Editing a nanobody against a DUF1425 domain

The surface that this nanobody covered lay on a DUF1425 domain-containing protein from candidate division Zixibacteria. It combined strands, bearing both nonpolar and basic side chains, with loops, one of which held a glycine and a phenylalanine between two aspartates. All structures and outcomes described here came from computation, and none was measured in an experiment.

Target sequence: MIFITFILNSACMFTATQVKRTPIELTHPVVYKELSLKPQVGVLKTEDDIVNGLLQAKVILKNMVNWTVNCEVKVKFRDKDGFDLEDPWGWFPLTLESSELKTFTRIAPSPEAVNYTVIIQKASIDR

Starting nanobody: EVQLVESGGGVVQPGGSLRLSCVASRIPISFIQMAWYRQTPGNQRDWLATISVLGGTSYADSVKGRFTVSRDNAKNTVYLQMNSLRPEDTALYYCRDFLGDYWGQGTLVTVSS

This is the structural model for those sequences.
């Protein structure tokens, strides 16, 4: 009886002392700057990882139509208070062939990142 | 395409108050950091206030304690409450969308006796 109680107390202490990083949020918004893109480019899923202490966003996009779609994609990282972090990358041009899946990856600029928004806009030539 | 429309400017005496509104269209601001700027002729736009996606706020020293930024996501609107207005607050006031570098047309505030 006493044996089990001591083990549980030790586990609680260990857990409390290990928390250094604000937990990553599970839901990441997707925003389309032009509504006409929403039926054409789907975000199938996002996968989060920690790489060298930094949040990595892996975004899996699909061309939902039967013609080539050109777009630009950005990931805007935010801290726990919802403020935007500096974005050294800007917009990334992406071409999706009919029904193509592509993975787009970005690493947060600092360890404070706990969430992000995926933003999709028309390619500059189409604006 | 995103449009930002500022309103609520006008002529007010020193010490007075105004509330500016910025209504966004075609993009939900609930996922967007928003900010207020102002500009006088011949100068760059000056940052005044930022409101985060979660409602956190930060202010330029020149307006801290006098101006308050807020958001109403249901109305897709950001507000700037301006109190204790001074003649140097006379400017064209803009809101900014941090996703697309989009600016509104601005709303004019004139503080004069």
């Amino acid at each position: 009886m006493i044996f089990i109680t001591f083990i549980l107390n030790s586990a609680c202490m260990f857990t409390a002392t290990q928390v250094k990083r604000t937990p990553i949020e599970l839901t990441h918004p997707v925003v389309y700057k032009e509504l006409s893109l929403k039926p054409q480019v789907g975000v199938l899923k996002t996968e989060d990882d920690i790489v060298n202490g930094l949040l990595q966003a892996k975004v899996i996009l699909k061309n939902m139509v039967n013609w080539t779609v050109n777009c630009e994609v950005k990931v805007k990282f935010r801290d726990k208070d919802g403020f935007d972090l500096e974005d050294p990358w800007g917009w990334f041009p992406l071409t999706l062939e009919s029904s193509e899946l592509k993975t787009f990856t970005r690493i947060a600029p600092s360890p404070e990142a706990v969430n992000y928004t995926v933003i999709i806009q028309k390619a500059s030539i189409d604006r | 395409e995103v449009q930002l429309v500022e309103s609520g400017g006008g002529v007010v005496q020193p010490g007075g108050s105004l509330r500016l509104s910025c209504v966004a269209s075609r993009i939900p601001i609930s996922f967007i950091q928003m900010a207020w700027y102002r500009q006088t002729p011949g100068n760059q736009r000056d940052w005044l206030a930022t409101i985060s996606v979660l409602g956190g706020t930060s202010y330029a020293d020149s307006v801290k304690g006098r101006f308050t930024v807020s958001r109403d996501n249901a109305k897709n609107t950001v507000y700037l409450q301006m109190n204790s207005l001074r003649p140097e607050d006379t400017a064209l006031y803009y809101c900014r969308d941090f996703l697309g570098d989009y600016w509104g047309q601005g709303t004019l505030v004139t503080v004069s006796s």

Residues are numbered sequentially along each chain, not by an antibody scheme. At the start, the binder's CDR1 met target P29 and V31 through I27 and F31, and bonded to the backbone of target D84 through Q33. CDR2 lay along the target loop from D81 to F83, while L99 of CDR3 reached target K74 and I119. Every edit was made in the binder, and each variant was compared with the template, the best design up to that point.

Under the G100L variant, interaction with the target was predicted to be essentially unaffected. The CDR3 glycine had only grazed target K33, whereas leucine lay against it, as a nonpolar side chain can along a lysine's hydrocarbon stem. Binder L99 also gained target T117, but binder F31 lost target V31, which may have offset the gains. The template was kept.

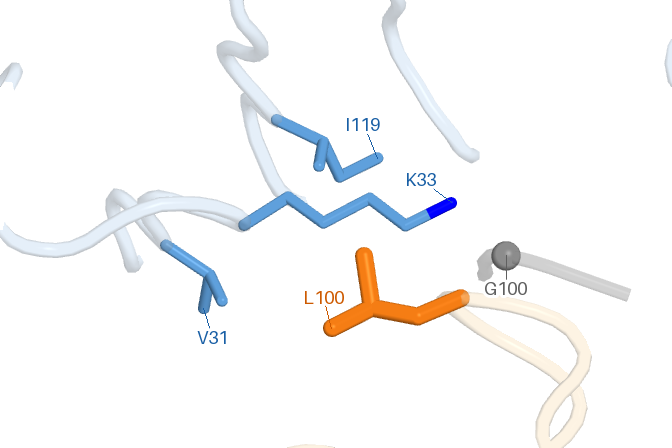
G100L beside target V31, K33 and I119, with the old side chain gray, the new one orange and target residues blue. These views use one predicted model apiece and draw its polar contacts as dashes; the text counts only contacts that most of the models share.

Under F31Y + L54N, predicted affinity went down sharply. In the template, F31 of CDR1 had rested on target P29 and V31, and L54 of CDR2 on target D81 and G82. Both edits added polarity, but the variant could not be placed reliably on the target, so neither could be singled out. The pair was discarded.

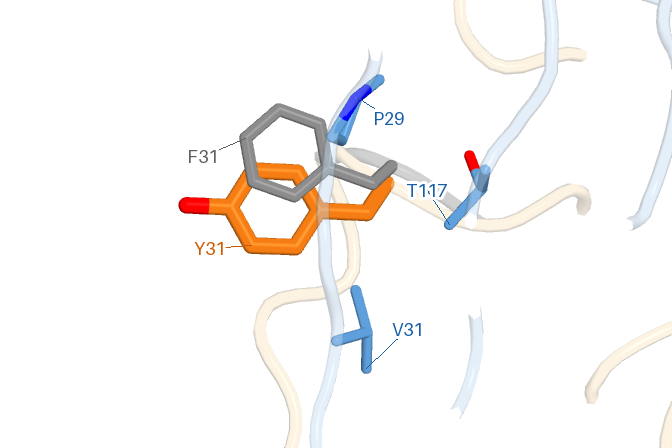
F31Y near target P29, V31 and T117, with the variant laid onto the template's pose.

Introduced alone, L54N was a large setback for predicted binding, and was dropped. Leucine had covered target D81 and G82, and with asparagine the binding mode again became uncertain. This edit was therefore enough to account for the preceding result. A nonpolar cover over the target loop probably helped hold this template in place.

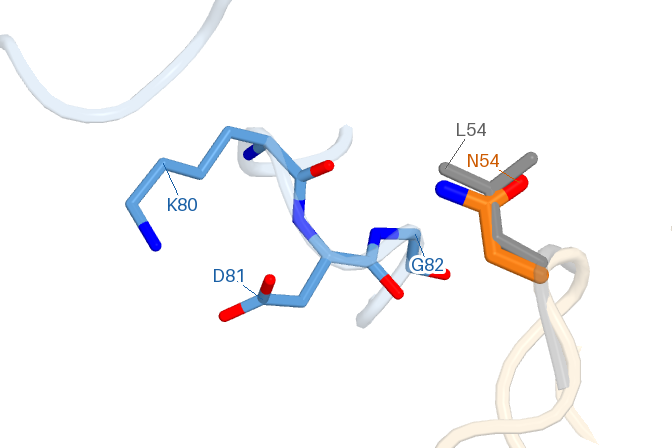
L54N beside target K80, D81 and G82.

Under the L54Q + L99I variant, modelled interaction was strongly disfavoured. Glutamine still lay against target D81 and G82. In CDR3, isoleucine preserved the leucine's contact with target I119 and its backbone hydrogen bond to target K74, and added target K33. These contacts did not explain the loss, and neither edit was kept.

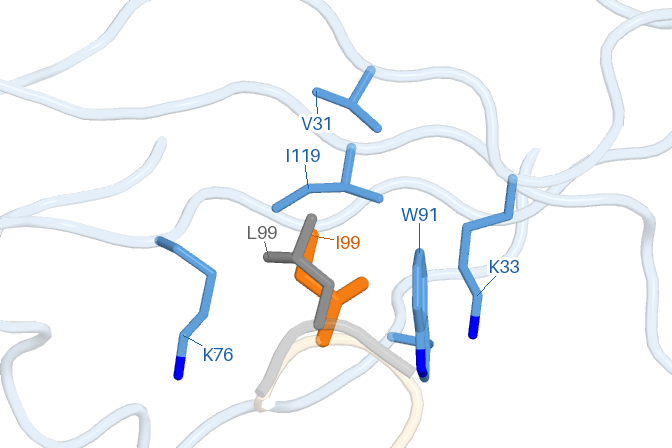
L99I among target V31, K33, K76, W91 and I119.

Under F31Y alone, computed affinity held steady. Tyrosine, a phenylalanine with an added hydroxyl, sat against target P29 and V31 as the old ring had, although binder L99 lost its backbone bond to target K74. The site appeared to accept the hydroxyl without rewarding it, and the starting design remained the template.

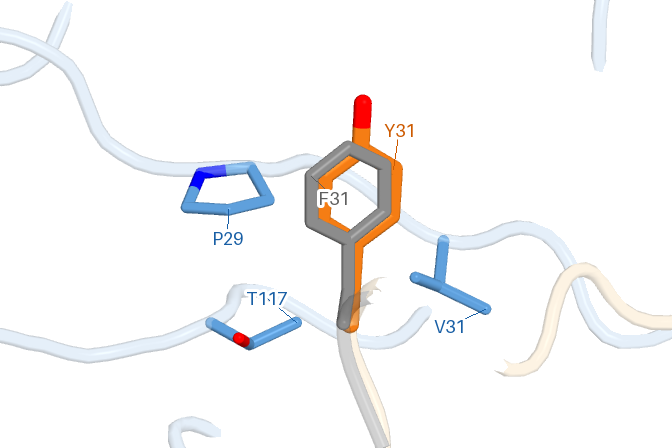
F31Y beside target P29, V31 and T117.

Introduced together, F31Y + G100L were an improvement for predicted binding. Y31 kept target P29 but gave up V31, which binder L100 now touched along with target K33. Binder L99 gained target T117 and lost its bond to target K74. Each edit had been neutral alone, so the benefit belonged to the combination, perhaps because CDR3 took over the nonpolar V31 as CDR1 released it. This variant became the template.

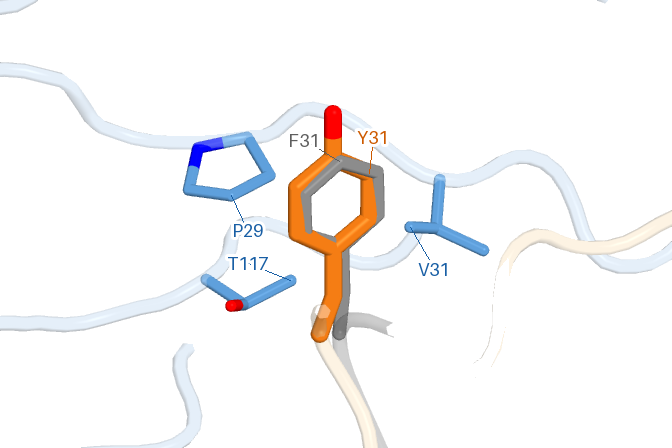
F31Y, from the F31Y + G100L variant, with target P29, V31 and T117.

Under the V53K variant, interaction was predicted to be heavily disfavoured. The CDR2 valine had nestled against target R78 and G82, with a hydrogen bond joining its backbone to that of G82. No dependable pose emerged with lysine. A long, positive side chain beside an arginine plausibly brought both repulsion and crowding, and valine was retained.

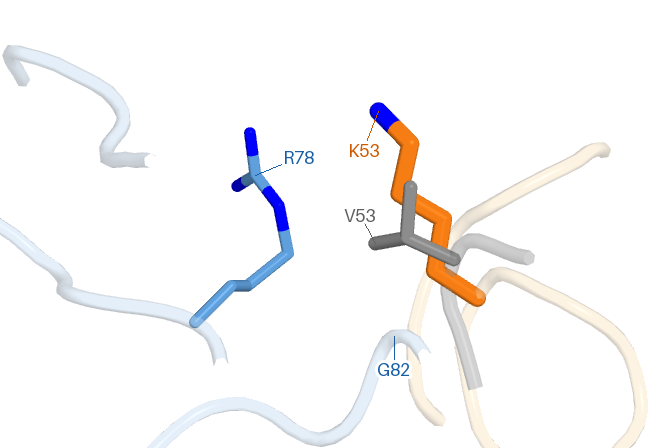
V53K next to target R78 and G82.

Under F98Y + L99K, expected affinity fell steeply, leaving the pose unresolved and the template unchanged. In CDR3, F98 had only brushed target K76 and D84, but L99 had sat among target V31, K76, T117 and I119. Putting a positive charge into that largely nonpolar patch, next to a target lysine, seemed the likelier cause, though the edits were not tested separately.

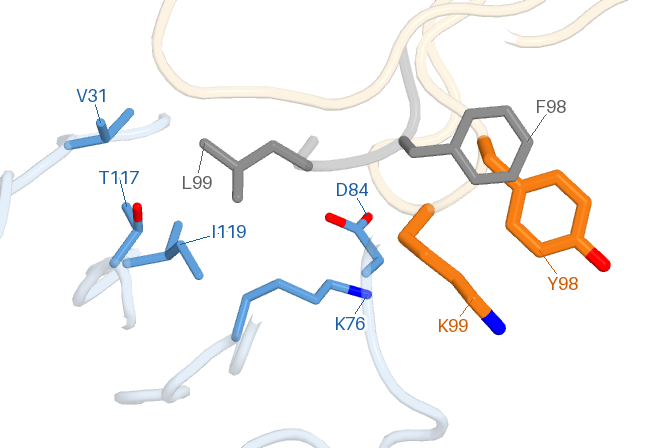
F98Y + L99K near target V31, K76, D84, T117 and I119, with the variant laid onto the template's pose.

Introduced into this template, L54D was a major setback for modelled binding and was set aside. The leucine's cover of target D81 and G82 gave way to an uncertain placement. Aspartate removed nonpolar surface and would also have brought a negative charge close to that of D81.

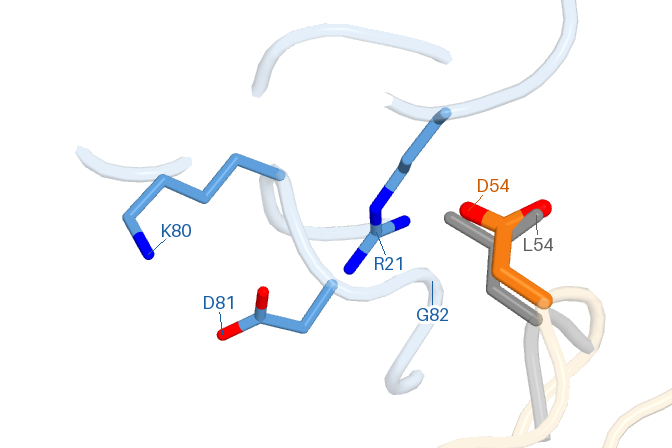
L54D with target R21, K80, D81 and G82.

Under the S52D + L54W variant, computed interaction was strongly disfavoured, and no convincing complex was found. S52 of CDR2 had hydrogen-bonded to the backbone of target D81 while fitting against G82 and F83. Aspartate would be a poor substitute for a hydroxyl beside this acidic loop, and tryptophan may have been too bulky in place of L54. Either could have been responsible, and both were dropped.

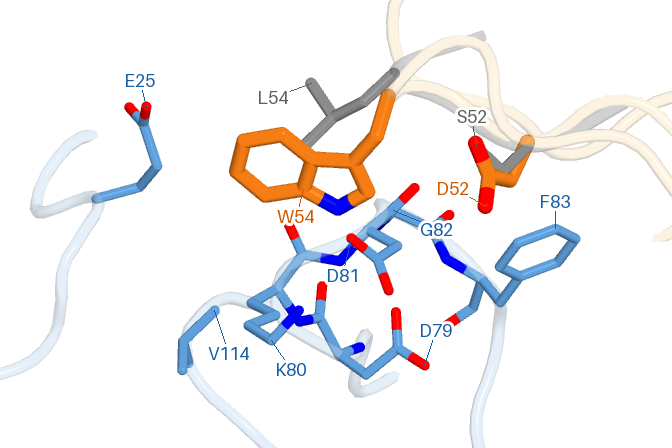
S52D + L54W around target D79, K80, D81, G82 and F83, with the variant laid onto the template's pose.

Under S52R + Y102S, predicted affinity went down by a wide margin, again without a trustworthy pose. Arginine's charge might have suited target D81, but its length may not have fitted where the small serine had bonded to the backbone. In CDR3, Y102S removed a ring that had leaned on target K33. The two effects could not be separated, and the template stood.

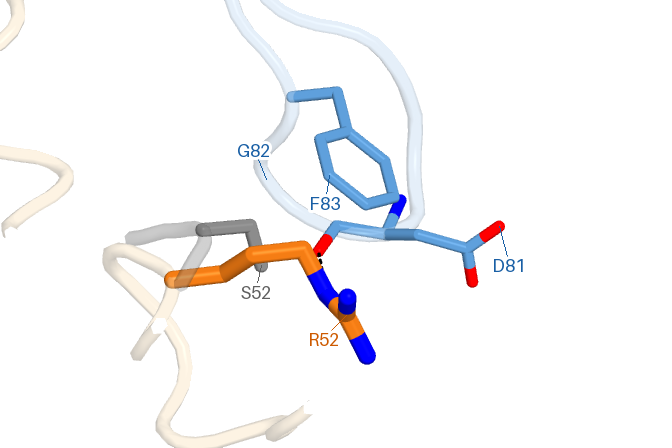
S52R beside target D81, G82 and F83.

Introduced as a pair, Y31F + L54G were a large setback for expected binding and were not kept. Phenylalanine touched target P29 as tyrosine had, while glycine left target D81 and G82 almost uncovered. Y31F also undid half of the earlier successful pair, but the variant differed from the neutral G100L design only at position 54, which suggested that losing the leucine contributed.

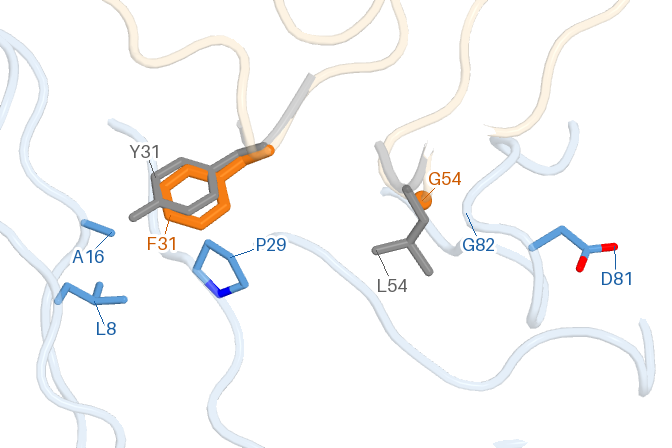
Y31F + L54G with target P29, D81 and G82, the old binder laid onto the new pose.

Under the F98E variant, interaction with the target was predicted to be favoured. The CDR3 phenylalanine had been in marginal contact with target K76 and D84. Glutamate only skimmed D84, and binder L99 lost target T117, so the contacts did not explain the gain. Replacing an underused ring with a negative charge near the target's basic strands may have helped, but no salt bridge appeared. F98E was carried into the template.

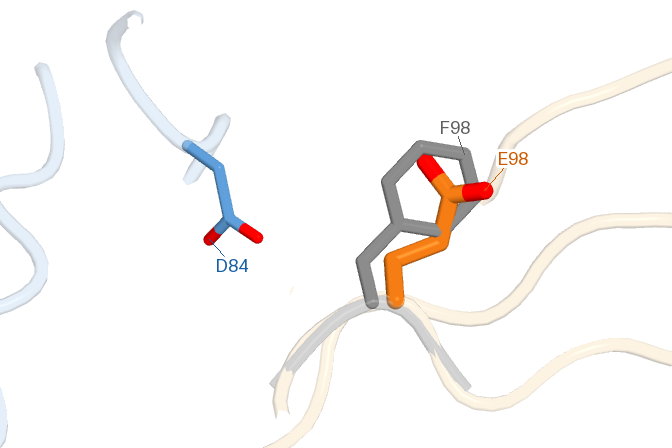
F98E near target D84.

Under L54N + S58K, modelled affinity held steady. Asparagine lay against target D81 and G82 and formed a hydrogen bond to the backbone of target K80. Also in CDR2, lysine reached onto target F83, which serine had scarcely touched. L54N had been very costly in the starting design, so its effect evidently depended on context, whether from K58 or from the edits adopted since. The template was unchanged.

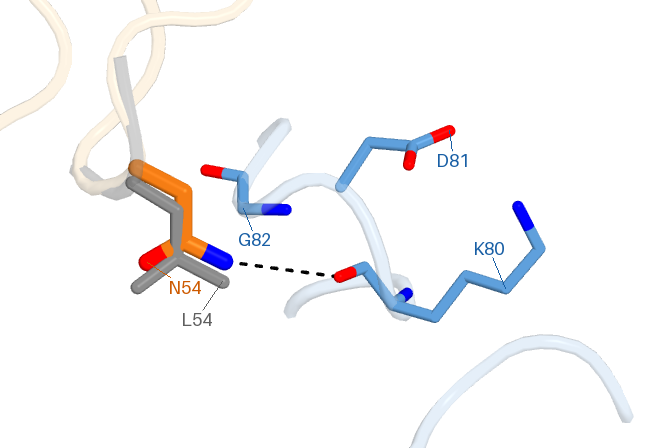
L54N, from the L54N + S58K variant, beside target K80, D81 and G82.

Introduced into this binder, I32S + S58K were an improvement for computed binding. In CDR1, I32 had made no lasting contact, and serine only grazed target R78. K58 again lay on target F83, where its long stem could cover the ring better than serine. Binder Y31 regained target V31, and binder L99 regained target T117. Neither edit was tested alone, so they shared the credit, and both entered the template.

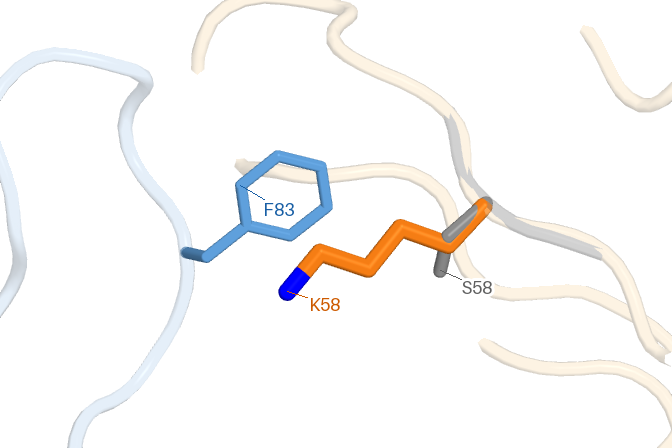
S58K against target F83, with the old binder laid onto the new pose.

Under the P28T + G56R variant, predicted interaction was about the same. Position 28 of CDR1 stayed clear of the target with either residue. In CDR2, arginine turned the glycine's faint contact with target D81 and F83 into close packing and added a salt bridge to D81. Exposed salt bridges often barely repay the cost of displacing water and ordering a flexible side chain, which may have applied here. The pair was not adopted.

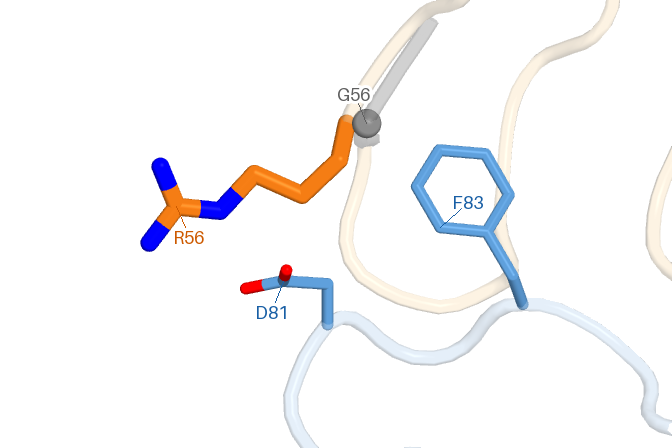
G56R with target D81 and F83.

Under I27V + Y31D, expected affinity held roughly level, and the template stayed. Binder I27 no longer had a steady contact, and valine just brushed target V31 and Y32. Aspartate preserved the tyrosine's contacts with target P29 and V31, as well as the backbone hydrogen bond it now made to target R78. A ring at position 31 therefore seemed dispensable in this setting.

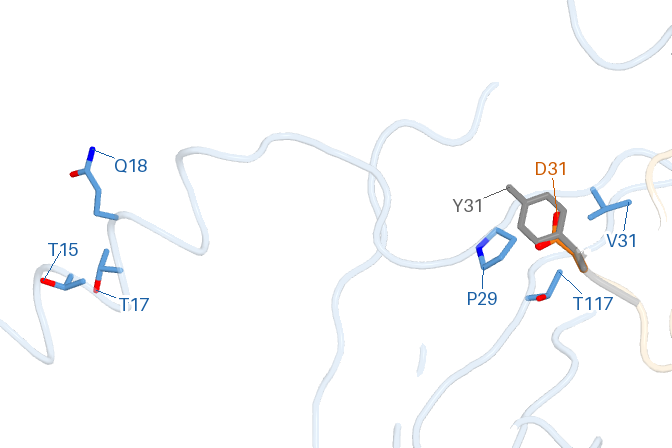
Y31D with nearby target residues, including P29, V31 and T117.

Introduced by itself, I27Y was a neutral change for predicted binding and was not kept. Neither isoleucine nor tyrosine held a persistent contact with the target, so the larger side chain at this edge of CDR1 apparently had little to offer.

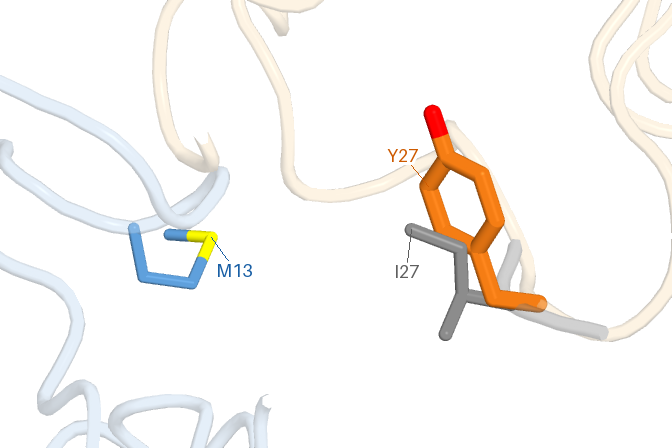
I27Y shown with target M13.

The best design overall carried F31Y + I32S + S58K + F98E + G100L. It had a confidently modelled interface and was predicted to bind far better than the starting nanobody.

Final nanobody: EVQLVESGGGVVQPGGSLRLSCVASRIPISYSQMAWYRQTPGNQRDWLATISVLGGTKYADSVKGRFTVSRDNAKNTVYLQMNSLRPEDTALYYCRDELLDYWGQGTLVTVSS

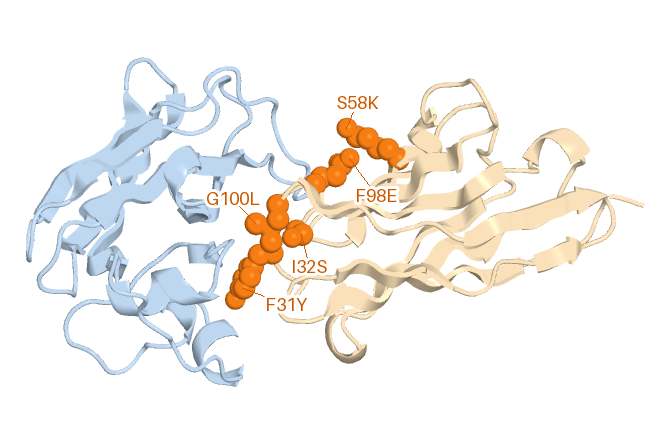
The final complex, with the target pale blue, the binder pale orange and the side chains that differ from the start as orange spheres.

Against this target, the predictions favoured a close fit to the loop from D81 to D84. Binder Q33 and S52 supplied polar side chains for its backbone, and the compact V53 paired with target G82 beside R78. Binder T50 and the long K58 covered target F83, with K58 arriving together with a small serine at 32. Leucine was the safest choice at binder position 54, where asparagine was tolerated in only one context.

Alongside that loop, the predictions favoured nonpolar CDR3 side chains: L99 over target V31, K76, T117 and I119, L100 over target V31 and K33, and the Y102 ring against K33. Binder Y31, on target P29 and V31, helped in combination with L100 but later proved replaceable, while glutamate was preferred to phenylalanine at 98. Changes at binder positions 27, 28 and 56 brought no evident gain. The edits to avoid were lysine at 53 and aspartate at 54. Charged residues at 52, lysine or isoleucine at 99, glutamine, glycine or tryptophan at 54, and serine at 102 also called for caution, although they were seen only in pairs.